# Side-chain swaps in a minibinder for a Nevskia SET domain-containing protein

The starting design is an 84-residue minibinder with three helices, the first of which makes most of its contacts with the target, a SET domain-containing protein from Nevskia. All structures and binding effects here are model predictions, and experiments might show otherwise.

Target sequence: MFLIPTYVAASGIHGLGVYTPVAIAAGTVVWELNPAIDWELSPDELEAMPEPFRSRIRAYSYLNVDGVYMLCGDNGKFMNHAATPNCFEDDIRTIAAVDIPANSELTCDYRAFEHAPWVHGLASG

Starting design: SEEEARAALLRLIYGQIGEYSVQFFSDLIREYKENPDPSLSPEEREAGYQFFKSAVREASPELLEMWRDVGLPKIADRFQALIQ

Modelled complex:
Amino acid sequence: MFLIPTYVAASGIHGLGVYTPVAIAAGTVVWELNPAIDWELSPDELEAMPEPFRSRIRAYSYLNVDGVYMLCGDNGKFMNHAATPNCFEDDIRTIAAVDIPANSELTCDYRAFEHAPWVHGLASG
Amino acid sequence: SEEEARAALLRLIYGQIGEYSVQFFSDLIREYKENPDPSLSPEEREAGYQFFKSAVREASPELLEMWRDVGLPKIADRFQALIQ
């Protein structure tokens, strides 16, 4: 769950992205896992869903360390990967790594929380 | 006041959850209904739809209460109608 105001708009990186309408100071916790809104799906639960539900949910989910699919309940599902991101992950939180100007895209490193093998093909740098 | 600012921020954040969650699941349900898999019986399509709605209900029991508590009852009503 985002703990700051955000909005979704077209991204220069990929498709849609998440933006902050306000400036964010470095060290601000911008997002935190919330079990009340974030969706946990076992592989069996996901596989039981008919199309298009299965493919769409999987596309916006990440696979955690316990082998559970996690779908953000908010616009966190639109957050893009960058090689030099402005946010980093600390356990169940996303934190501003630098001062982020108003109307900047929020980005993270998917390698920090995605446990599916495809993530290893993302470029560093 | 600080209390008023926090209440406004919570309403904004829960409004964002409603905007992106209601729209995301509404779009999926519309795609499912408008593009029926011809290999599935009507009973199989209904069972899959009810399974999806049940999964959505199970994952978000507190959201309806939180939307109402922060003064967003229309979002709560839309989401409830979506998953009923």

The early turns of helix 1 lie against the target's N-terminal loop, Met1 to Thr6. Its middle passes target Gly73 to Lys77, and its far end reaches target Pro52, Phe53 and Arg56. Helix 2 covers target Trp39, Ala48 and Met49, while helix 3 meets target Ala36 and Ile37.

Each round swaps binder residues in the parent, the best design so far. Only a variant that outranks the parent passes its swaps on.

## Round 1

What is your verdict on Leu28→Tyr: a help, a hindrance, or neither for predicted binding?

Result: A large hindrance. In the parent, Leu28 of helix 1 rests against target Phe53 and Arg56. The tyrosine variant cannot be placed reliably on the target, so its contacts are unknown. The larger, more polar ring may fit this spot poorly.

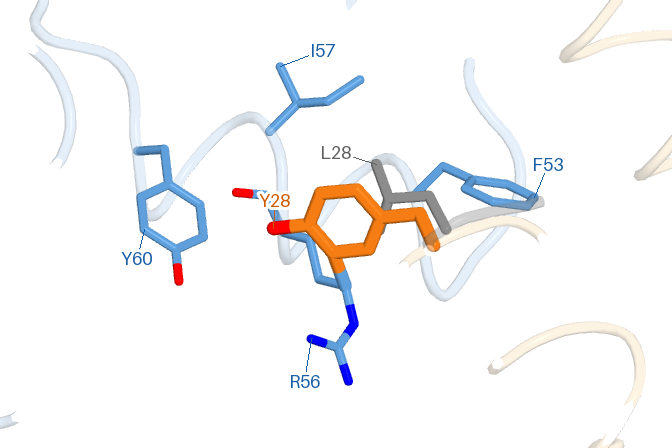
Leu28→Tyr beside target Phe53 and Arg56, with the old side chain gray, the new one orange and target residues blue. Dashes in these pictures mark polar contacts in a single prediction; a bond that most other predictions lack is treated as absent in the text.

## Round 2

Would Tyr20→Met help or hurt the modelled interaction?

Result: Help, greatly, and this variant becomes the parent. Midway along helix 1, Tyr20 touches target Val8 and Asn75 and hydrogen-bonds to the Val8 backbone. Methionine lies against target Asp74 and Phe78 instead. It wins despite losing that bond and another from binder Ser21, which suggests that a slimmer side chain suits this site.

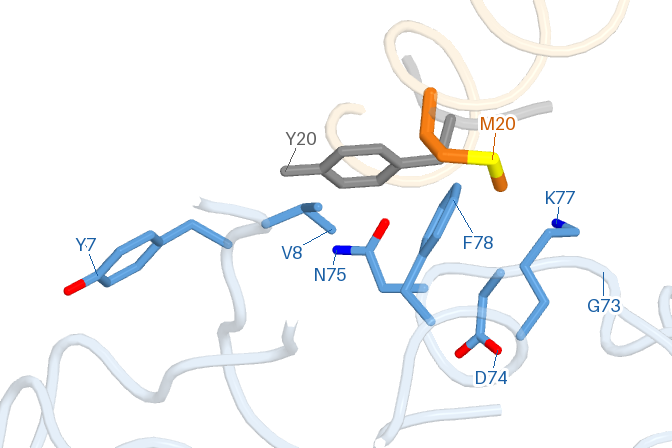
Tyr20→Met among target Val8, Asp74, Asn75 and Phe78.

## Round 3

Where does the variant with Ile13→Leu, Ile17→Val and Phe25→Tyr land relative to the parent?

Result: Above it in predicted binding, so all three swaps carry forward. Position 13 keeps target Met1, Leu3 and Ile4, and position 25 keeps target Trp39. Position 17 trades target Met1 and Asp74 for Ile37.

Elsewhere, binder Tyr14 gains a hydrogen bond to target Asn34, and binder Ser21 regains one to the target Gly73 backbone, though binder Leu9 leaves target Pro5. The helix may sit better, but no single swap can be credited.

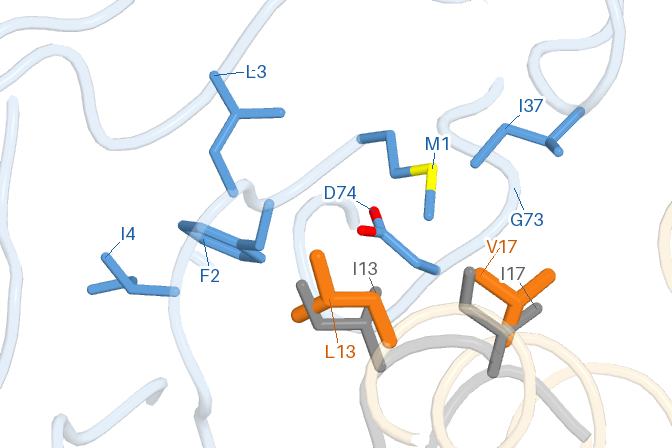
Ile13→Leu and Ile17→Val near target Met1, Leu3, Ile37 and Asp74.

## Round 4

Do Tyr14→Val, Tyr32→Ile and Phe52→Trp together raise predicted binding?

Result: They don't; they lower it sharply. Val14 loses tyrosine's contact with target Met1 and its hydrogen bond to target Asn34. Ile32 no longer reaches target Pro50, and Trp52 in helix 2 keeps target Phe53 but loses Met49. The binder also shifts on the target, so the blame is hard to divide.

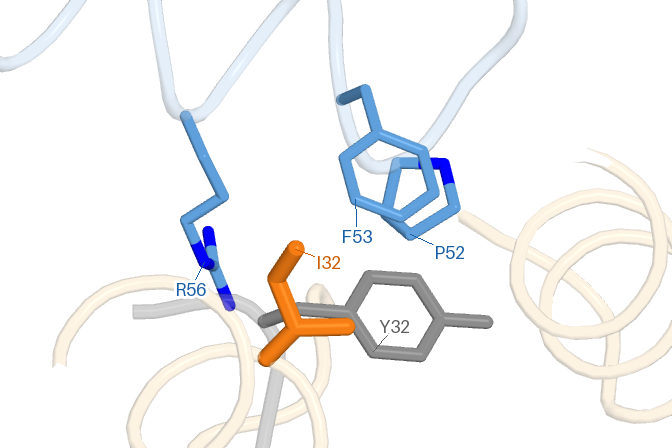
Tyr32→Ile near target Pro52 and Phe53, with the old binder laid onto the new pose.

## Round 5

Does predicted binding survive Met20→Ser, Tyr49→Leu and Met66→Ile intact?

Result: Yes, and it improves, making this the new parent. Ser20 gives up methionine's contact with target Phe78 but hydrogen-bonds to the target's Asp74 backbone, Asn75 and Lys77. Leu49 and Ile66, whose predecessors make no lasting contact, only graze target Phe53 and Ala36, respectively. A small hydroxyl among polar partners is a plausible cause, though the serine is not tested alone.

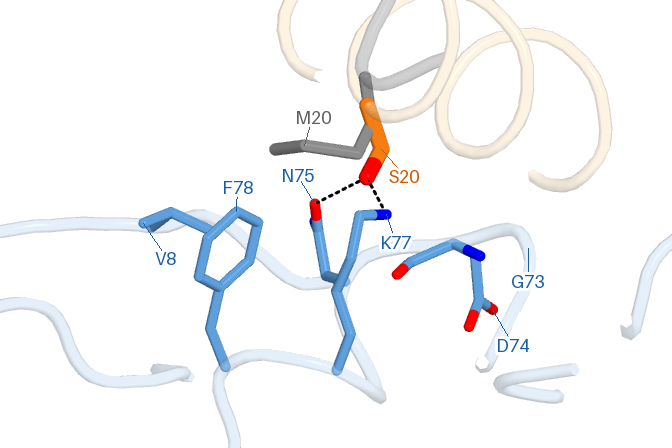
Met20→Ser among target Asp74, Asn75, Lys77 and Phe78.

## Round 6

Are Gln16→Thr, Glu31→Leu and Ser60→Met a help, a hindrance, or neither for computed binding?

Result: Neither, really, and the parent stays. Thr16 loses glutamine's hydrogen bonds to target Thr6, and Leu31 loses the salt bridge to target Arg56. Met60, in a binder loop, makes fuller contact with target Ile37. Either those polar links add little or the new packing offsets their loss.

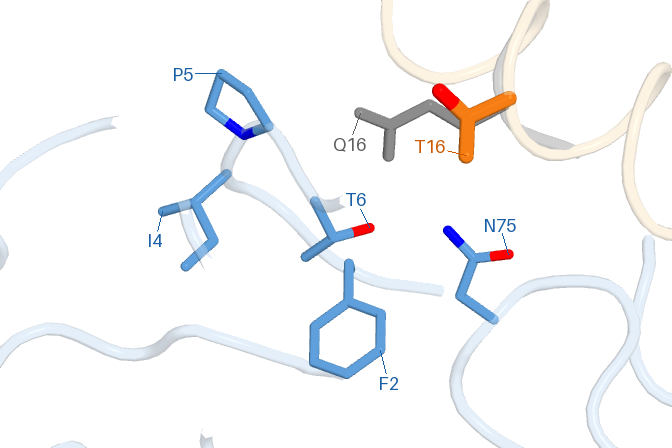
Gln16→Thr near target Pro5, Thr6 and Asn75.

## Round 7

Would Tyr14→Trp help or hurt the predicted interaction?

Result: Neither, really, so tyrosine remains. Both rings lie against target Met1 and Ile37, but tryptophan lacks the hydrogen bond to target Asn34. Aromatic cover of this hydrophobic patch may matter more than the bond.

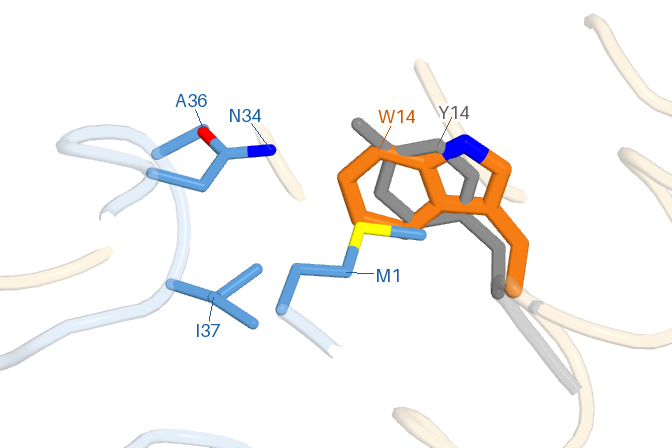
Tyr14→Trp beside target Met1, Asn34 and Ile37.

## Round 8

Where do Leu13→Pro, Glu31→Arg and Tyr32→Glu place the design relative to the parent?

Result: Below it in predicted binding. Pro13 touches target Met1 instead of Leu3 and Ile4, and proline tends to disrupt helices. Arg31 puts a positive charge near target Arg56, where glutamate forms a salt bridge. Glu32 loses the ring's contact with target Pro50. Any of these could contribute.

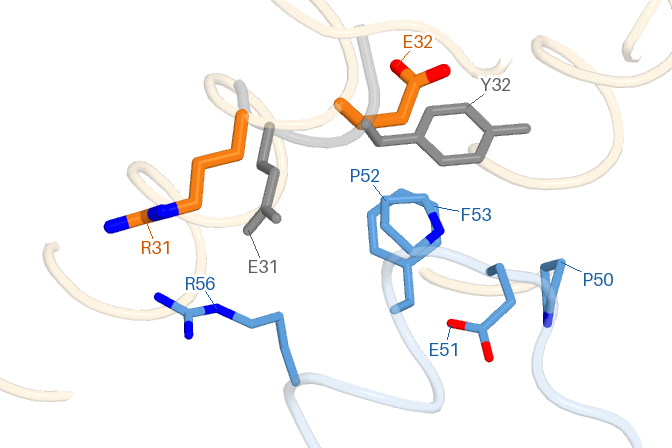
Tyr32→Glu and Glu31→Arg near target Pro50, Pro52, Phe53 and Arg56.

## Round 9

Do Phe51→Trp, Ala55→Val and Val56→Met raise modelled binding?

Result: They don't; they lower it. All three enlarge side chains on helix 2. Trp51 keeps target Ala48 but loses Met49, Val55 moves from target Trp39 to Met49, and Met56 stays on target Trp39. Binder Phe52 also loses that tryptophan. The added bulk may disturb a snug fit, despite some new contacts from helix 1.

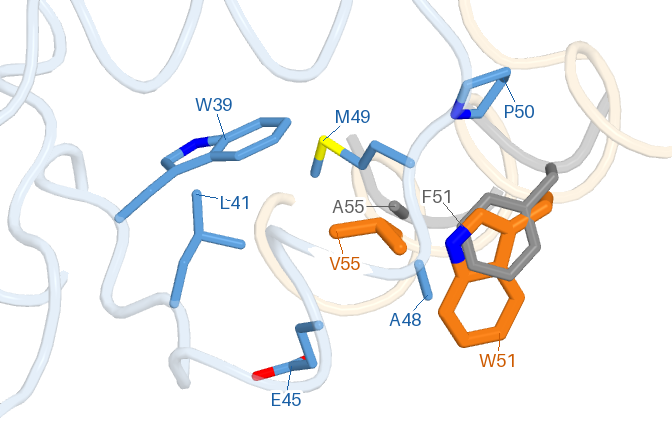
Phe51→Trp and Ala55→Val near target Trp39, Ala48 and Met49.

## Round 10

Does computed binding survive Leu13→Gln, Leu28→Tyr and Phe51→Met intact?

Result: No, it weakens greatly. Gln13 loses target Ile4 but hydrogen-bonds to the target Leu3 backbone. Met51 only brushes target Ala48 and Met49, which phenylalanine covers. Tyr28 meets target Phe53 and Arg56 just as leucine does, so its contacts reveal no fault, yet its showing alone in round 1 makes it a suspect.

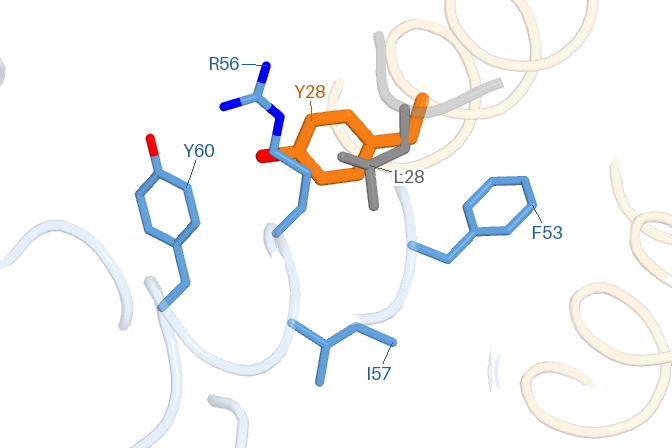
Leu28→Tyr among target Phe53, Arg56, Ile57 and Tyr60.

## Round 11

What is your verdict on Leu13→Tyr, Gln16→Ile and Tyr32→Leu: a help, a hindrance, or neither?

Result: A predicted hindrance. Tyr13 adds contact with target Met1 and a hydrogen bond to the target Leu3 backbone. However, Ile16 loses the bonds to target Thr6, and Leu32 falls short of target Pro50. Each replacement of binder Tyr32 has lost that proline and fared worse, though always alongside other swaps.

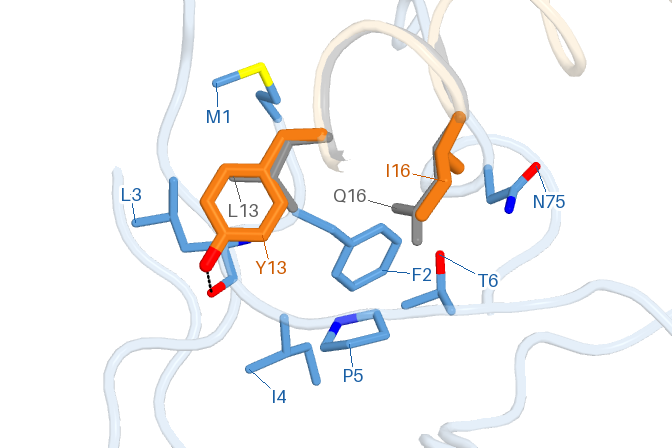
Leu13→Tyr and Gln16→Ile along target Met1 to Thr6.

## Round 12

Would Val17→Ser, Phe24→Tyr and Phe51→Met help or hurt the modelled interaction?

Result: Hurt. In this parent, Val17 touches target Met1, Ile37 and Asp74. Serine keeps only the last and bonds to the target Gly73 backbone. Tyr24 retains the ring's contacts with target Tyr60, Leu71 and Lys77 and adds a bond to the target Arg56 backbone, while Met51 loses target Met49. The new hydrogen bonds apparently do not repay the lost hydrophobic contact.

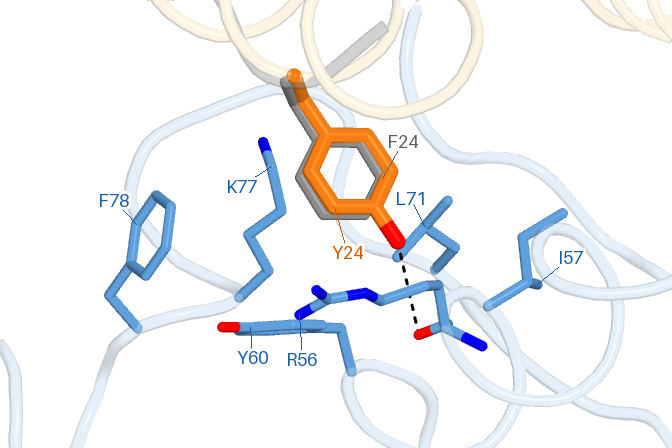
Phe24→Tyr among target Arg56, Tyr60, Leu71 and Lys77.

## Round 13

Where does the variant with Ser20→Tyr, Ala55→Val and Ser60→Ile land relative to the parent?

Result: Below it in computed binding. Tyr20 replaces serine's hydrogen bonds with one to the target Cys72 backbone and spreads over target Gly73, Asp74, Lys77 and Phe78. Val55 adds target Met49, and Ile60 settles on target Ala36 and Ile37. The drop fits round 2, where tyrosine seems too bulky for position 20. As in round 9, though, Val55 is present and binder Phe52 loses target Trp39.

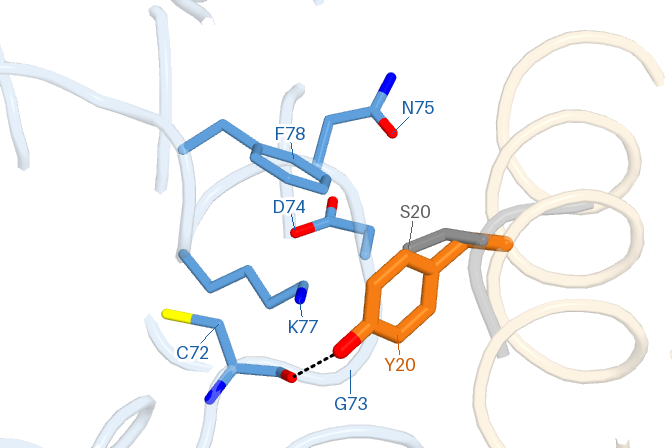
Ser20→Tyr near target Cys72, Asp74, Lys77 and Phe78.

## Round 14

Do Gln16→Glu, Ser26→Ala and Glu62→Asn raise predicted binding?

Result: They don't; it is flat, and the parent stays. Glutamate has nearly glutamine's shape and keeps the hydrogen bonds to target Thr6. Position 26 has no lasting target contact either way, and Asn62 loses only a glancing touch on target Ala36.

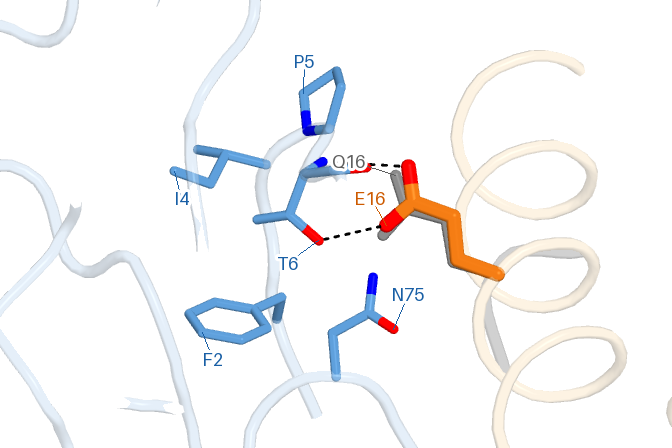
Gln16→Glu beside target Pro5 and Thr6.

## Round 15

Does modelled binding survive Tyr14→Ile, Ser21→Asp and Phe52→Asn intact?

Result: No, it weakens sharply. Ile14 keeps target Met1 but loses Ile37 and the bond to Asn34. Asn52 keeps target Phe53 and gains Pro50, but loses Trp39 and Ile57. Asp21, replacing a serine that skims target Gly73, touches target Trp39 and forms a salt bridge with target Lys77. That seems too little to make up for two missing aromatic rings.

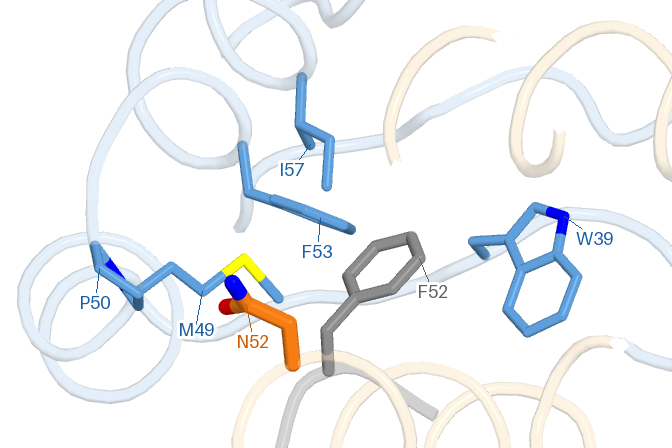
Phe52→Asn among target Trp39, Pro50, Phe53 and Ile57.

## Round 16

Are Val17→Asp, Glu31→Gln and Ala55→Gly a help, a hindrance, or neither for predicted binding?

Result: A large hindrance. Asp17 hydrogen-bonds to target Thr6 and Asn75, but it abandons valine's hydrophobic contacts and sets a negative charge beside target Asp74. Binder Ser20 loses its hold on that same aspartate. Gln31 gives up the salt bridge to target Arg56, and Gly55 scarcely reaches target Trp39. Charge repulsion is a likely contributor, though it is not isolated.

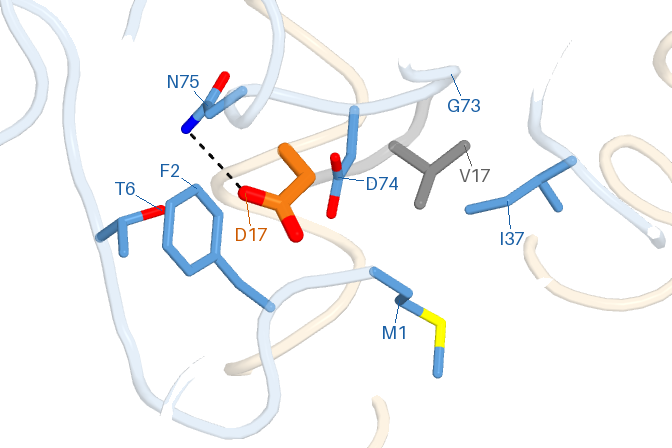
Val17→Asp near target Thr6, Ile37, Asp74 and Asn75.

## Round 17

Would Gln16→Asn help or hurt the computed interaction?

Result: Neither, really, so glutamine remains. The shorter amide still bonds to the backbone of target Thr6, but loses the bond to its side chain and the contact with target Pro5. Those interactions appear dispensable.

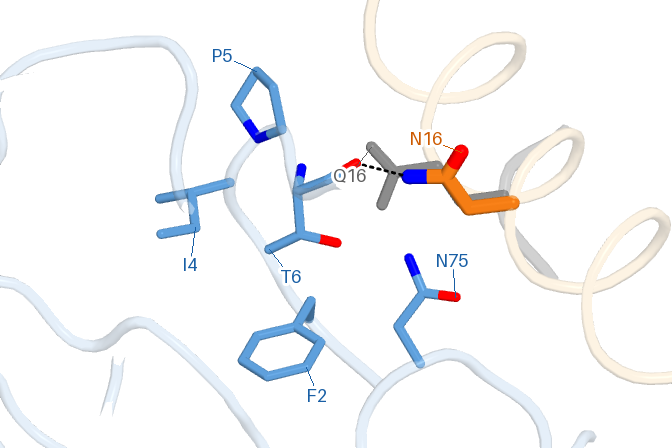
Gln16→Asn beside target Pro5 and Thr6.

## Round 18

Where does the Gln16→Asp variant land relative to the parent?

Result: On par in predicted binding, and the parent stays. Aspartate only skims target Pro5 and Thr6, making none of glutamine's hydrogen bonds. Because this swap comes alone, it is the clearest sign that those bonds add little.

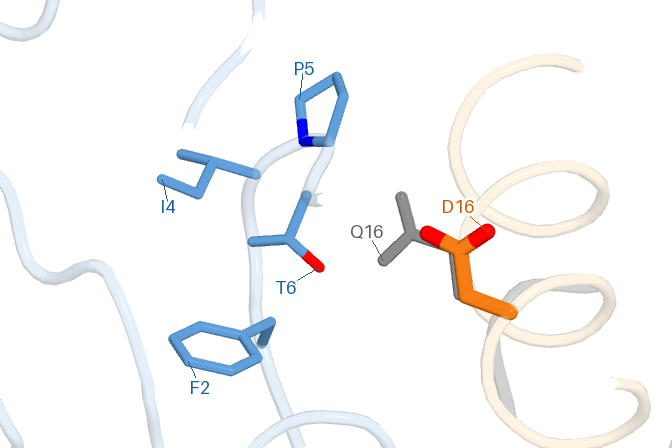
Gln16→Asp near target Ile4, Pro5 and Thr6.

## The best design

The round 5 variant ranks highest, with predicted binding far better than the start's and a confidently modelled interface. It carries Ile13→Leu, Ile17→Val, Tyr20→Ser (by way of methionine), Phe25→Tyr, Tyr49→Leu and Met66→Ile.

Final design: SEEEARAALLRLLYGQVGESSVQFYSDLIREYKENPDPSLSPEEREAGLQFFKSAVREASPELLEIWRDVGLPKIADRFQALIQ

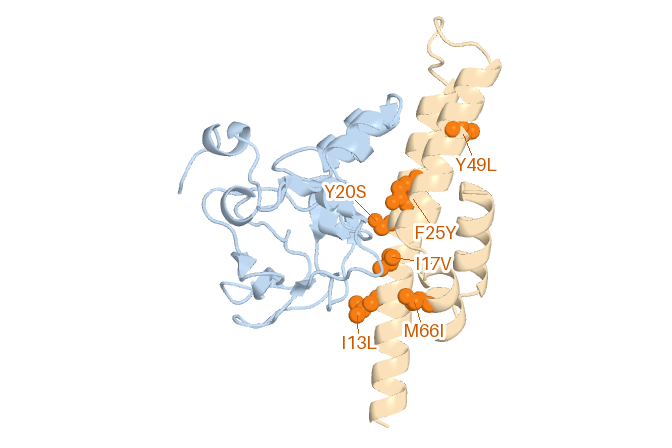
The final complex, with the target pale blue, the binder pale orange and side chains that differ from the start as orange spheres.

## What this target wants from a binder

The predictions favor a largely hydrophobic face on helices 1 and 2 with a small polar residue at binder position 20. Single swaps give the firmest evidence: methionine far outranks tyrosine at 20, and leucine far outranks tyrosine at 28, against target Phe53 and Arg56. The best design uses Ser20 to hydrogen-bond with target Asp74, Asn75 and Lys77.

Grouped swaps support the rest less directly. They favor aromatic rings at binder 14 for target Met1 and Ile37, and at binder 32 for target Pro50, Pro52 and Phe53. They also favor phenylalanine at binder 24, 51 and 52, and aliphatic Leu13 and Val17 by the target's N-terminus. Around target Trp39, the preferred arrangement combines binder Tyr25 and Phe52 with compact Ala55, Val56 and Ala59. Binder position 16 accepts several polar side chains.

The predictions disfavor tyrosine at binder 20 or 28 and, more tentatively, like charges beside target Asp74 or Arg56, proline within helix 1, extra bulk on helix 2, and giving up hydrophobic contact at binder 17 for hydrogen bonds.